# Editing a nanobody against a DUF2004 protein

The target was a DUF2004 domain-containing protein from Bacillaceae.

Target sequence: MEEFVEWFVHMMKSKFGVEVQPERIGSESTELYHDEIDEALIPPNHLEKLPDPLLFQTLIYIDEEENEWIAGIVINEFSKEWLYIVWLKNGEAVSYSFLD

Starting nanobody: QVQLVESGGALVQPGGSLRLSCAASGRRVSSLLMRWYRQAPGKEREWVAYISAFVDYTLYEDSVKGRFTISRDDARNTVYLQMNSLKPEDTAVYYCAAQFPFAPPDKAYWGQGTQVTVSS

Computed backbone of the complex, before any changes:
């Protein structure tokens, strides 16, 4: 949990220019099956390369302008490797990347 | 996956109060984006209130601000809508909806609704 929060704080500042208060970040692990995910968030060829269900570490923060920021990290349950990252602002994707 | 059951709808007089409940099963309400909607006869369903996943951030439609409060009880896996200073225009079937953060907006899970009638 500390690792994900520290990463989120760093990325919010470096990537989006937003200063965040770490104690106001919500973070939990959730599962989402392939048929439950918004297909627009993952390129069509790439979803099948990810585990089913997807194990997300999800972080949520509401900034001072009332924008809702959500980061999702898909993690391999056994290796703990980060496989995919998606960022949403107000429900719309603003960044995503696959990790090798 | 997620099943939602609303309850608490009733007939009340203008100025009265009600608390609606949305009991969830299948997933924890703390990890879902939770919303209340309402639909009056002959009208389109409209959004009323929102509570974010994991944190207690809330948003309200303008006409209910200051009168309605959305909240979450994680122990009971239930979301509430406290409705005060009720008006006849609040008459509607009230629905709760749950959405996973990374699910499509149109793939929310819905309850069956609970009727609220505000009438003198």
């Amino acid at each position: 949990m500390e690792e994900f929060v520290e990463w989120f704080v760093h990325m919010m500042k470096s990537k989006f220019g937003v200063e965040v208060q770490p104690e106001r970040i919500g973070s939990e692990s959730t599962e989402l099956y392939h048929d439950e995910i918004d297909e627009a968030l993952i390129p069509p060829n790439h979803l099948e390369k990810l585990p089913d269900p997807l194990l997300f570490q999800t972080l949520i923060y509401i900034d001072e302008e009332e924008n809702e920021w959500i980061a999702g990290i898909v993690i391999n349950e056994f290796s703990k490797e980060w496989l995919y990252i998606v960022w949403l602002k107000n429900g719309e994707a603003v960044s995503y990347s696959f990790l090798d | 996956q997620v099943q939602l059951v609303e309850s608490g709808g009733a007939l009340v007089q203008p100025g009265g109060s009600l608390r609606l409940s949305c009991a969830a099963s299948g997933r924890r309400v703390s990890s879902l984006l939770m919303r209340w909607y309402r639909q009056a006869p002959g009208k389109e369903r409209e959004w009323v209130a929102y509570i974010s996943a994991f944190v207690d951030y809330t948003l309200y439609e303008d006409s209910v601000k200051g009168r309605f409060t959305i909240s979450r009880d994680d122990a009971r896996n239930t979301v509430y809508l406290q409705m005060n200073s009720l008006k006849p225009e609040d008459t509607a079937v009230y629905y709760c909806a749950a959405q996973f953060p990374f699910a499509p907006p149109d793939k929310a899970y819905w309850g069956q609704g609970t009727q609220v009638t505000v009438s003198s």

All structures and binding effects described here were inferred by computation, and none was measured.

Round 1. F102V replaced the binder's Phe102 (numbered sequentially along the chain) in CDR3. This residue had packed against target Leu41, Phe56, Thr58, Ile70, Gly72, Val86 and Leu88 and shared a backbone hydrogen bond with Asp38. Predicted affinity increased, and the variant became the template, the best design so far and the basis for further edits. Valine touched only target Leu32 and Phe56, but nearby contacts shifted: binder Ser31 gained a hydrogen bond to target Glu28, and binder Leu59 reached target Glu66. The smaller residue may have let the other loops settle better.

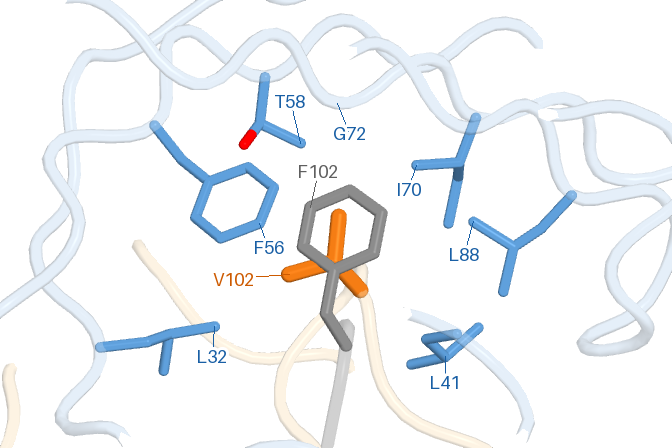
F102V, with the old side chain in gray, the new one in orange and target residues, including Leu32 and Phe56, in blue. Only one of the repeated predictions is pictured each time, with dashes for its possible hydrogen bonds; the text counts only contacts that most of the models share.

Round 2. F54G removed a CDR2 ring that had lain across target Gly26, Ser27, Glu28, Thr58 and Ile60. The result was a predicted loss, and the template was kept. Glycine only grazed the first three residues. New packing by binder Val55, Tyr57 and Leu59 apparently could not replace the ring's broad coverage of the target's strands.

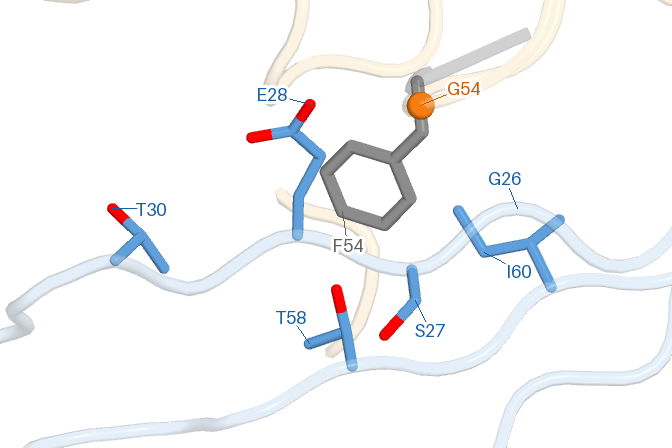
F54G beside target Gly26, Ser27, Glu28, Thr58 and Ile60.

Round 3. V102K put lysine where the binder's valine had touched target Leu32 and Phe56. Predicted affinity decreased sharply, so valine stayed. No reliable binding arrangement emerged, perhaps because a charged group is costly to bury among hydrophobic residues.

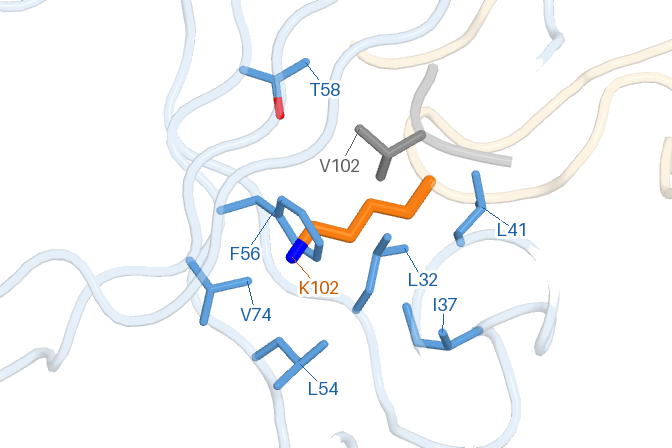
V102K overlaid on the template's pose, near target Leu32, Leu41 and Phe56.

Round 4. L33A shortened a CDR1 leucine that had only brushed target Ile60, Glu68 and Ile70. A large predicted loss ruled the edit out. The variant could not be placed with confidence, which such light contacts did not explain. Leucine may have supported the neighboring binder loops.

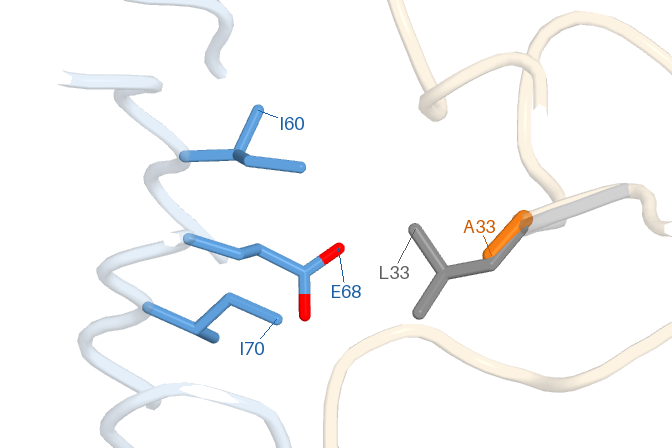
L33A near target Ile60, Glu68 and Ile70.

Round 5. P104S changed a CDR3 proline that had rested against target Asp38 and Leu41. This brought a predicted gain and entered the template. Serine hydrogen-bonded to target Asp38 through both backbone and side chain, although binder Lys107 lost its salt bridge to that residue. Proline has neither an amide hydrogen nor a hydroxyl, so supplying donors beside an aspartate probably helped.

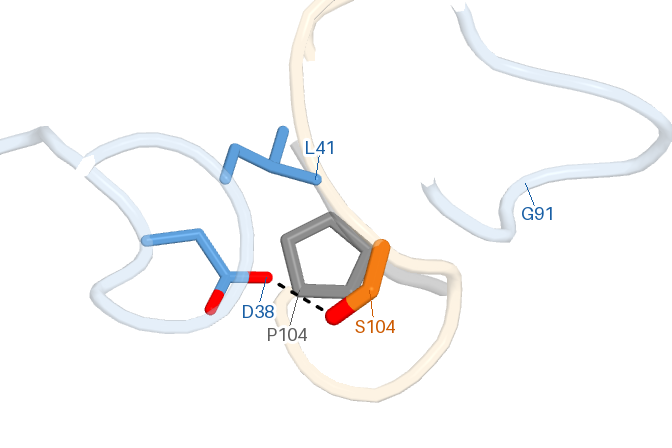
P104S with target Asp38, Leu41 and Gly91.

Round 6. Y50R replaced a CDR2 tyrosine that had packed against target Ile62 and Glu68 and hydrogen-bonded to the latter. Predicted affinity decreased greatly, leaving the template unchanged. The modelled complex was too uncertain to assign contacts. A flexible, charged chain may have been a poor substitute for the rigid ring.

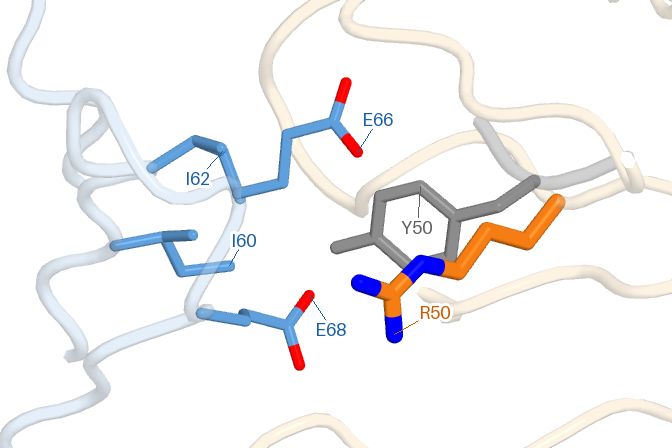
Y50R among target Ile60, Ile62, Glu66 and Glu68.

Round 7. S104T added a methyl group to the binder serine whose backbone and hydroxyl had bonded to target Asp38. Predicted affinity increased, and threonine was carried forward. It preserved those hydrogen bonds while packing against target Asp38 and Leu41, apparently combining serine's polar interactions with the close fit that proline had provided.

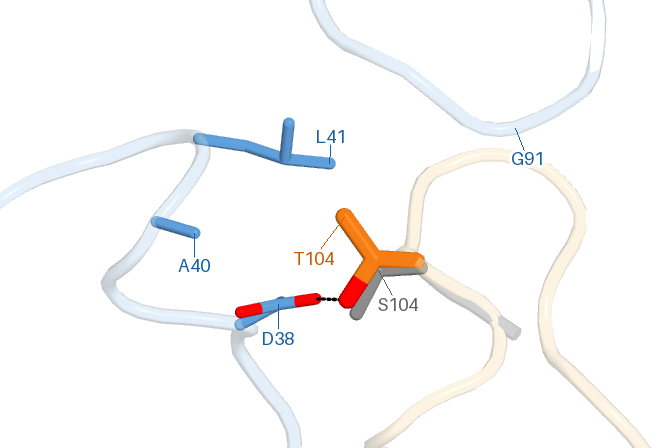
S104T beside target Asp38, Ala40 and Leu41.

Round 8. V102F restored the binder's original phenylalanine in place of a valine that by now packed only against target Phe56. The predicted loss was large, and valine was retained. The ring recovered its extensive packing and the backbone bond to target Asp38 returned, but binder Arg27 lost its salt bridge to target Glu36, and binder Ser31 its bond to target Glu28. Together with round 1, this suggested that accommodating the ring came at the expense of the wider interface.

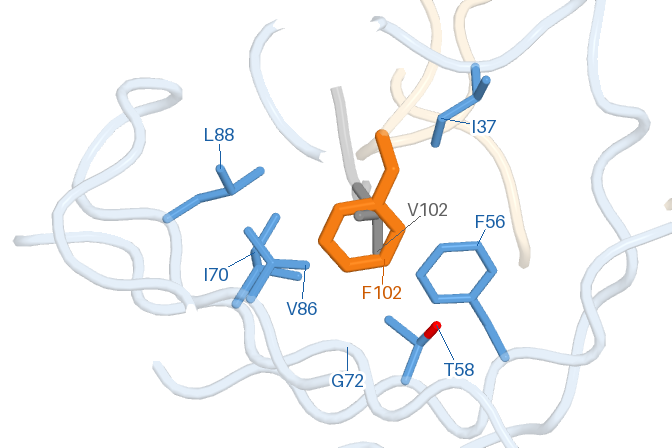
V102F among target Phe56, Thr58, Ile70, Val86 and Leu88.

Round 9. Y50R was applied to the Thr104 template, whose tyrosine had both packed against and hydrogen-bonded to target Glu68. It again gave a large predicted loss and was dropped. This time arginine formed a salt bridge with Glu68, while binder Thr104 lost its backbone bond to target Asp38. Charge pairing seemingly did not compensate for the missing ring and the disturbed CDR3 contacts.

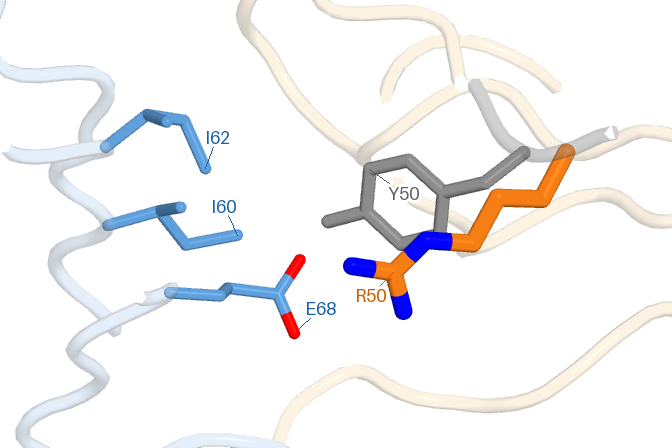
Y50R with target Ile60, Ile62 and Glu68.

Round 10. S31N exchanged the CDR1 serine that had hydrogen-bonded to target Glu28. Predicted affinity was essentially unchanged, and the template stood. Asparagine gave up the bond and leaned on target Thr30 instead, suggesting either an even trade or a bond of little value.

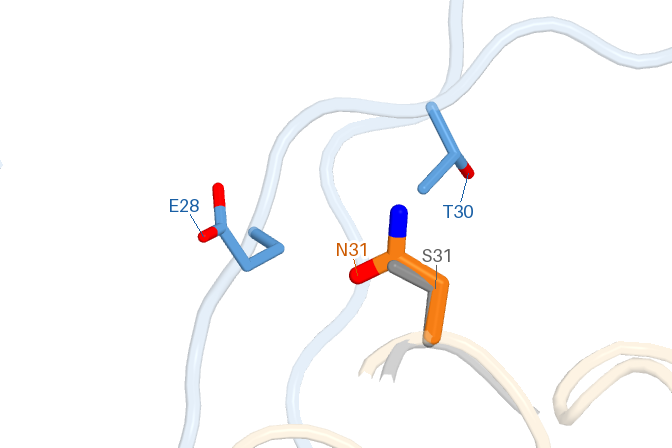
S31N near target Glu28 and Thr30.

Round 11. S30R lengthened a CDR1 residue that had scarcely reached target Glu28. The predicted effect was about neutral, so serine remained. Arginine made a salt bridge to that glutamate, but binder Ser31 lost its hydrogen bond there and binder Phe54 lost contact with target Ser27. These changes may have cancelled out.

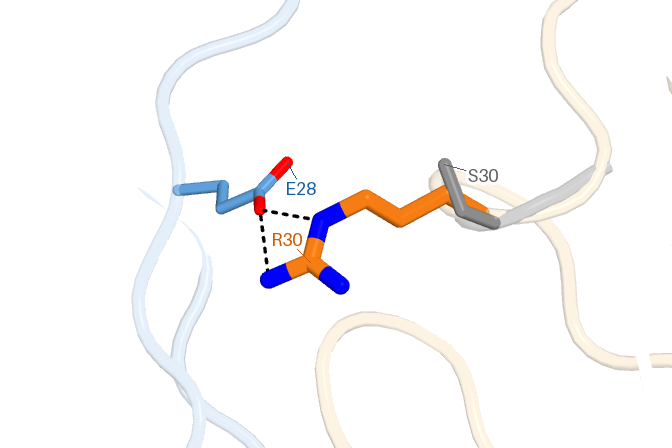
S30R beside target Glu28.

Round 12. Y50L substituted leucine for the binder tyrosine that had held target Glu68 through packing and a hydrogen bond. A steep decrease in predicted affinity followed, and tyrosine stayed. No dependable pose was obtained. With the arginine results, this suggested that the site favored a ring and hydroxyl together over hydrophobicity or charge alone.

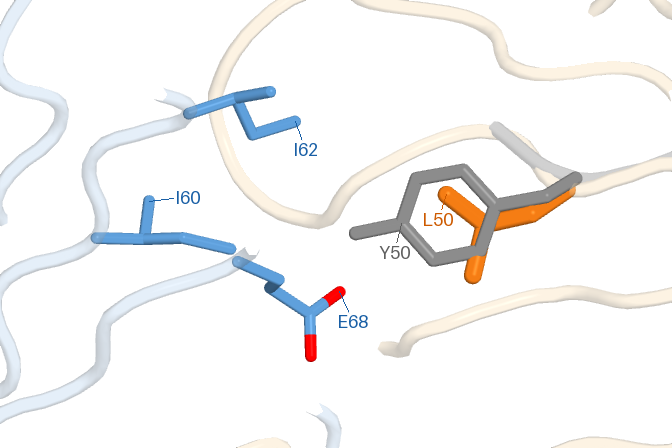
Y50L near target Ile60, Ile62 and Glu68.

Round 13. F54G was repeated on the current template, where the ring still covered target Gly26, Ser27, Glu28, Thr58 and Ile60. Here the predicted loss was large, and the edit was discarded. As in round 2, glycine made only faint contacts and binder Ser31 lost its bond to target Glu28. No replacement packing appeared this time, possibly explaining the heavier cost.

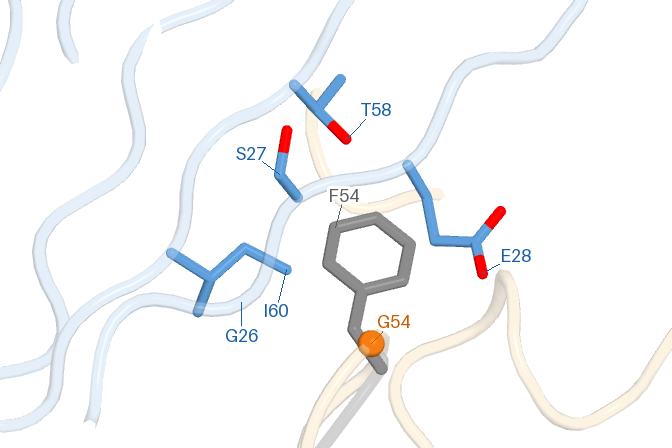
F54G with target Gly26, Ser27, Glu28, Thr58 and Ile60.

Round 14. A53F enlarged a CDR2 alanine that had lightly touched target Ile60. Predicted affinity decreased, and alanine was kept. The new ring occupied the patch used by binder Phe54, which lost target Ser27, Thr58 and Ile60, so the two rings probably competed for one surface. Binder Asp106 also came close to target Asp38, a potentially repulsive pairing.

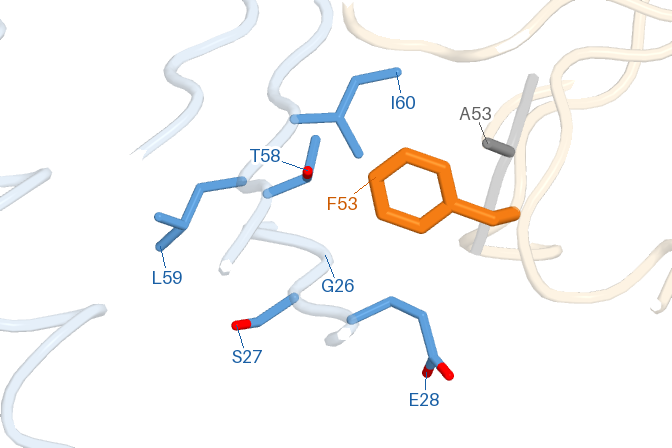
A53F against target Gly26, Ser27, Glu28, Thr58 and Ile60.

Round 15. V102R introduced arginine where the binder's valine had rested on target Phe56. The edit produced a large predicted loss and was set aside. Its binding geometry was uncertain. As with lysine, a long, charged side chain probably suited this hydrophobic patch poorly, despite the acidic target residues nearby.

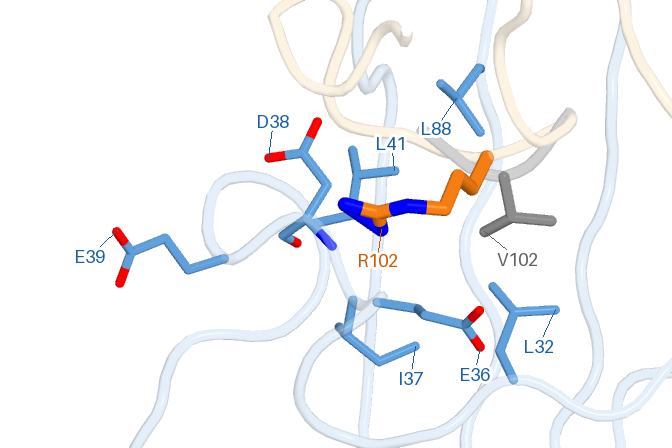
V102R overlaid on the template's pose, near target Leu32, Glu36, Asp38 and Leu41.

Round 16. S52L replaced a CDR2 serine in marginal contact with target Ile60. Predicted affinity decreased substantially, and the template was retained. Leucine packed against target Ile60 and Ile62, while binder Tyr50 lost its packing on target Glu68. Crowding of that tyrosine was a plausible cause, though the contacts did not fully account for so large an effect.

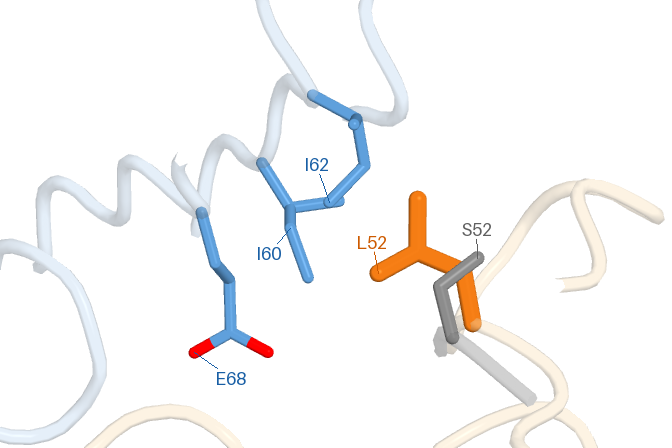
S52L beside target Ile60, Ile62 and Glu68.

Round 17. V102Y placed tyrosine at the binder position that had contacted target Phe56. The outcome was a large predicted loss, so valine remained. The complex could not be modelled confidently. Since phenylalanine had also been disfavored, aromatic bulk was a likelier cause than the hydroxyl alone.

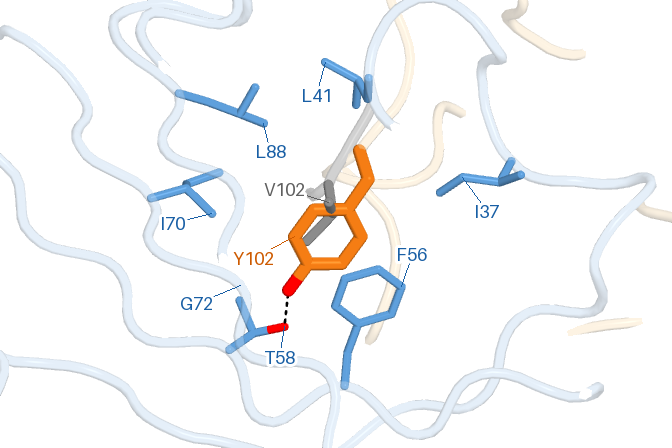
V102Y among target Leu41, Phe56, Ile70 and Leu88.

The best design was the template from round 7, carrying F102V and P104T. It showed a large predicted gain over the starting nanobody, with a confidently modelled interface.

Final nanobody: QVQLVESGGALVQPGGSLRLSCAASGRRVSSLLMRWYRQAPGKEREWVAYISAFVDYTLYEDSVKGRFTISRDDARNTVYLQMNSLKPEDTAVYYCAAQFPVATPDKAYWGQGTQVTVSS

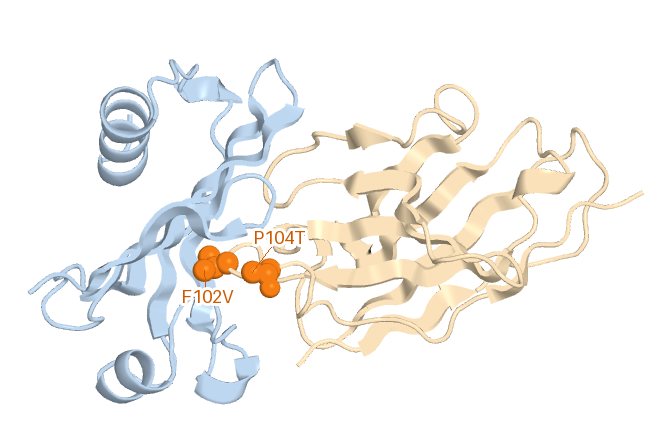
The final complex, with the target in pale blue, the binder in pale orange and the side chains from F102V and P104T as orange spheres.

In CDR3, the predictions favored a compact hydrophobic residue at binder position 102, against target Phe56, and threonine at 104, able to hydrogen-bond to target Asp38 while packing against Leu41. In CDR2, they favored two aromatics: Tyr50, bonded to target Glu68, and Phe54, spread over target Gly26 to Glu28, Thr58 and Ile60. Between these, the small binder residues Ser52 and Ala53 were preferred to the bulkier ones tried. In CDR1, Leu33 was worth keeping despite its faint contacts, while positions 30 and 31 each tolerated a polar substitution. Binder Arg27 and Arg28 paired with target Glu36 and Glu28, respectively, though no edit tested their contribution.

The predictions disfavored aromatic or positively charged residues at binder position 102, removal of the rings at 50 or 54, and added bulk at 52 or 53. Extra packing or a new salt bridge to this acidic target brought no predicted gain in the rounds where it disturbed the contacts of those two rings.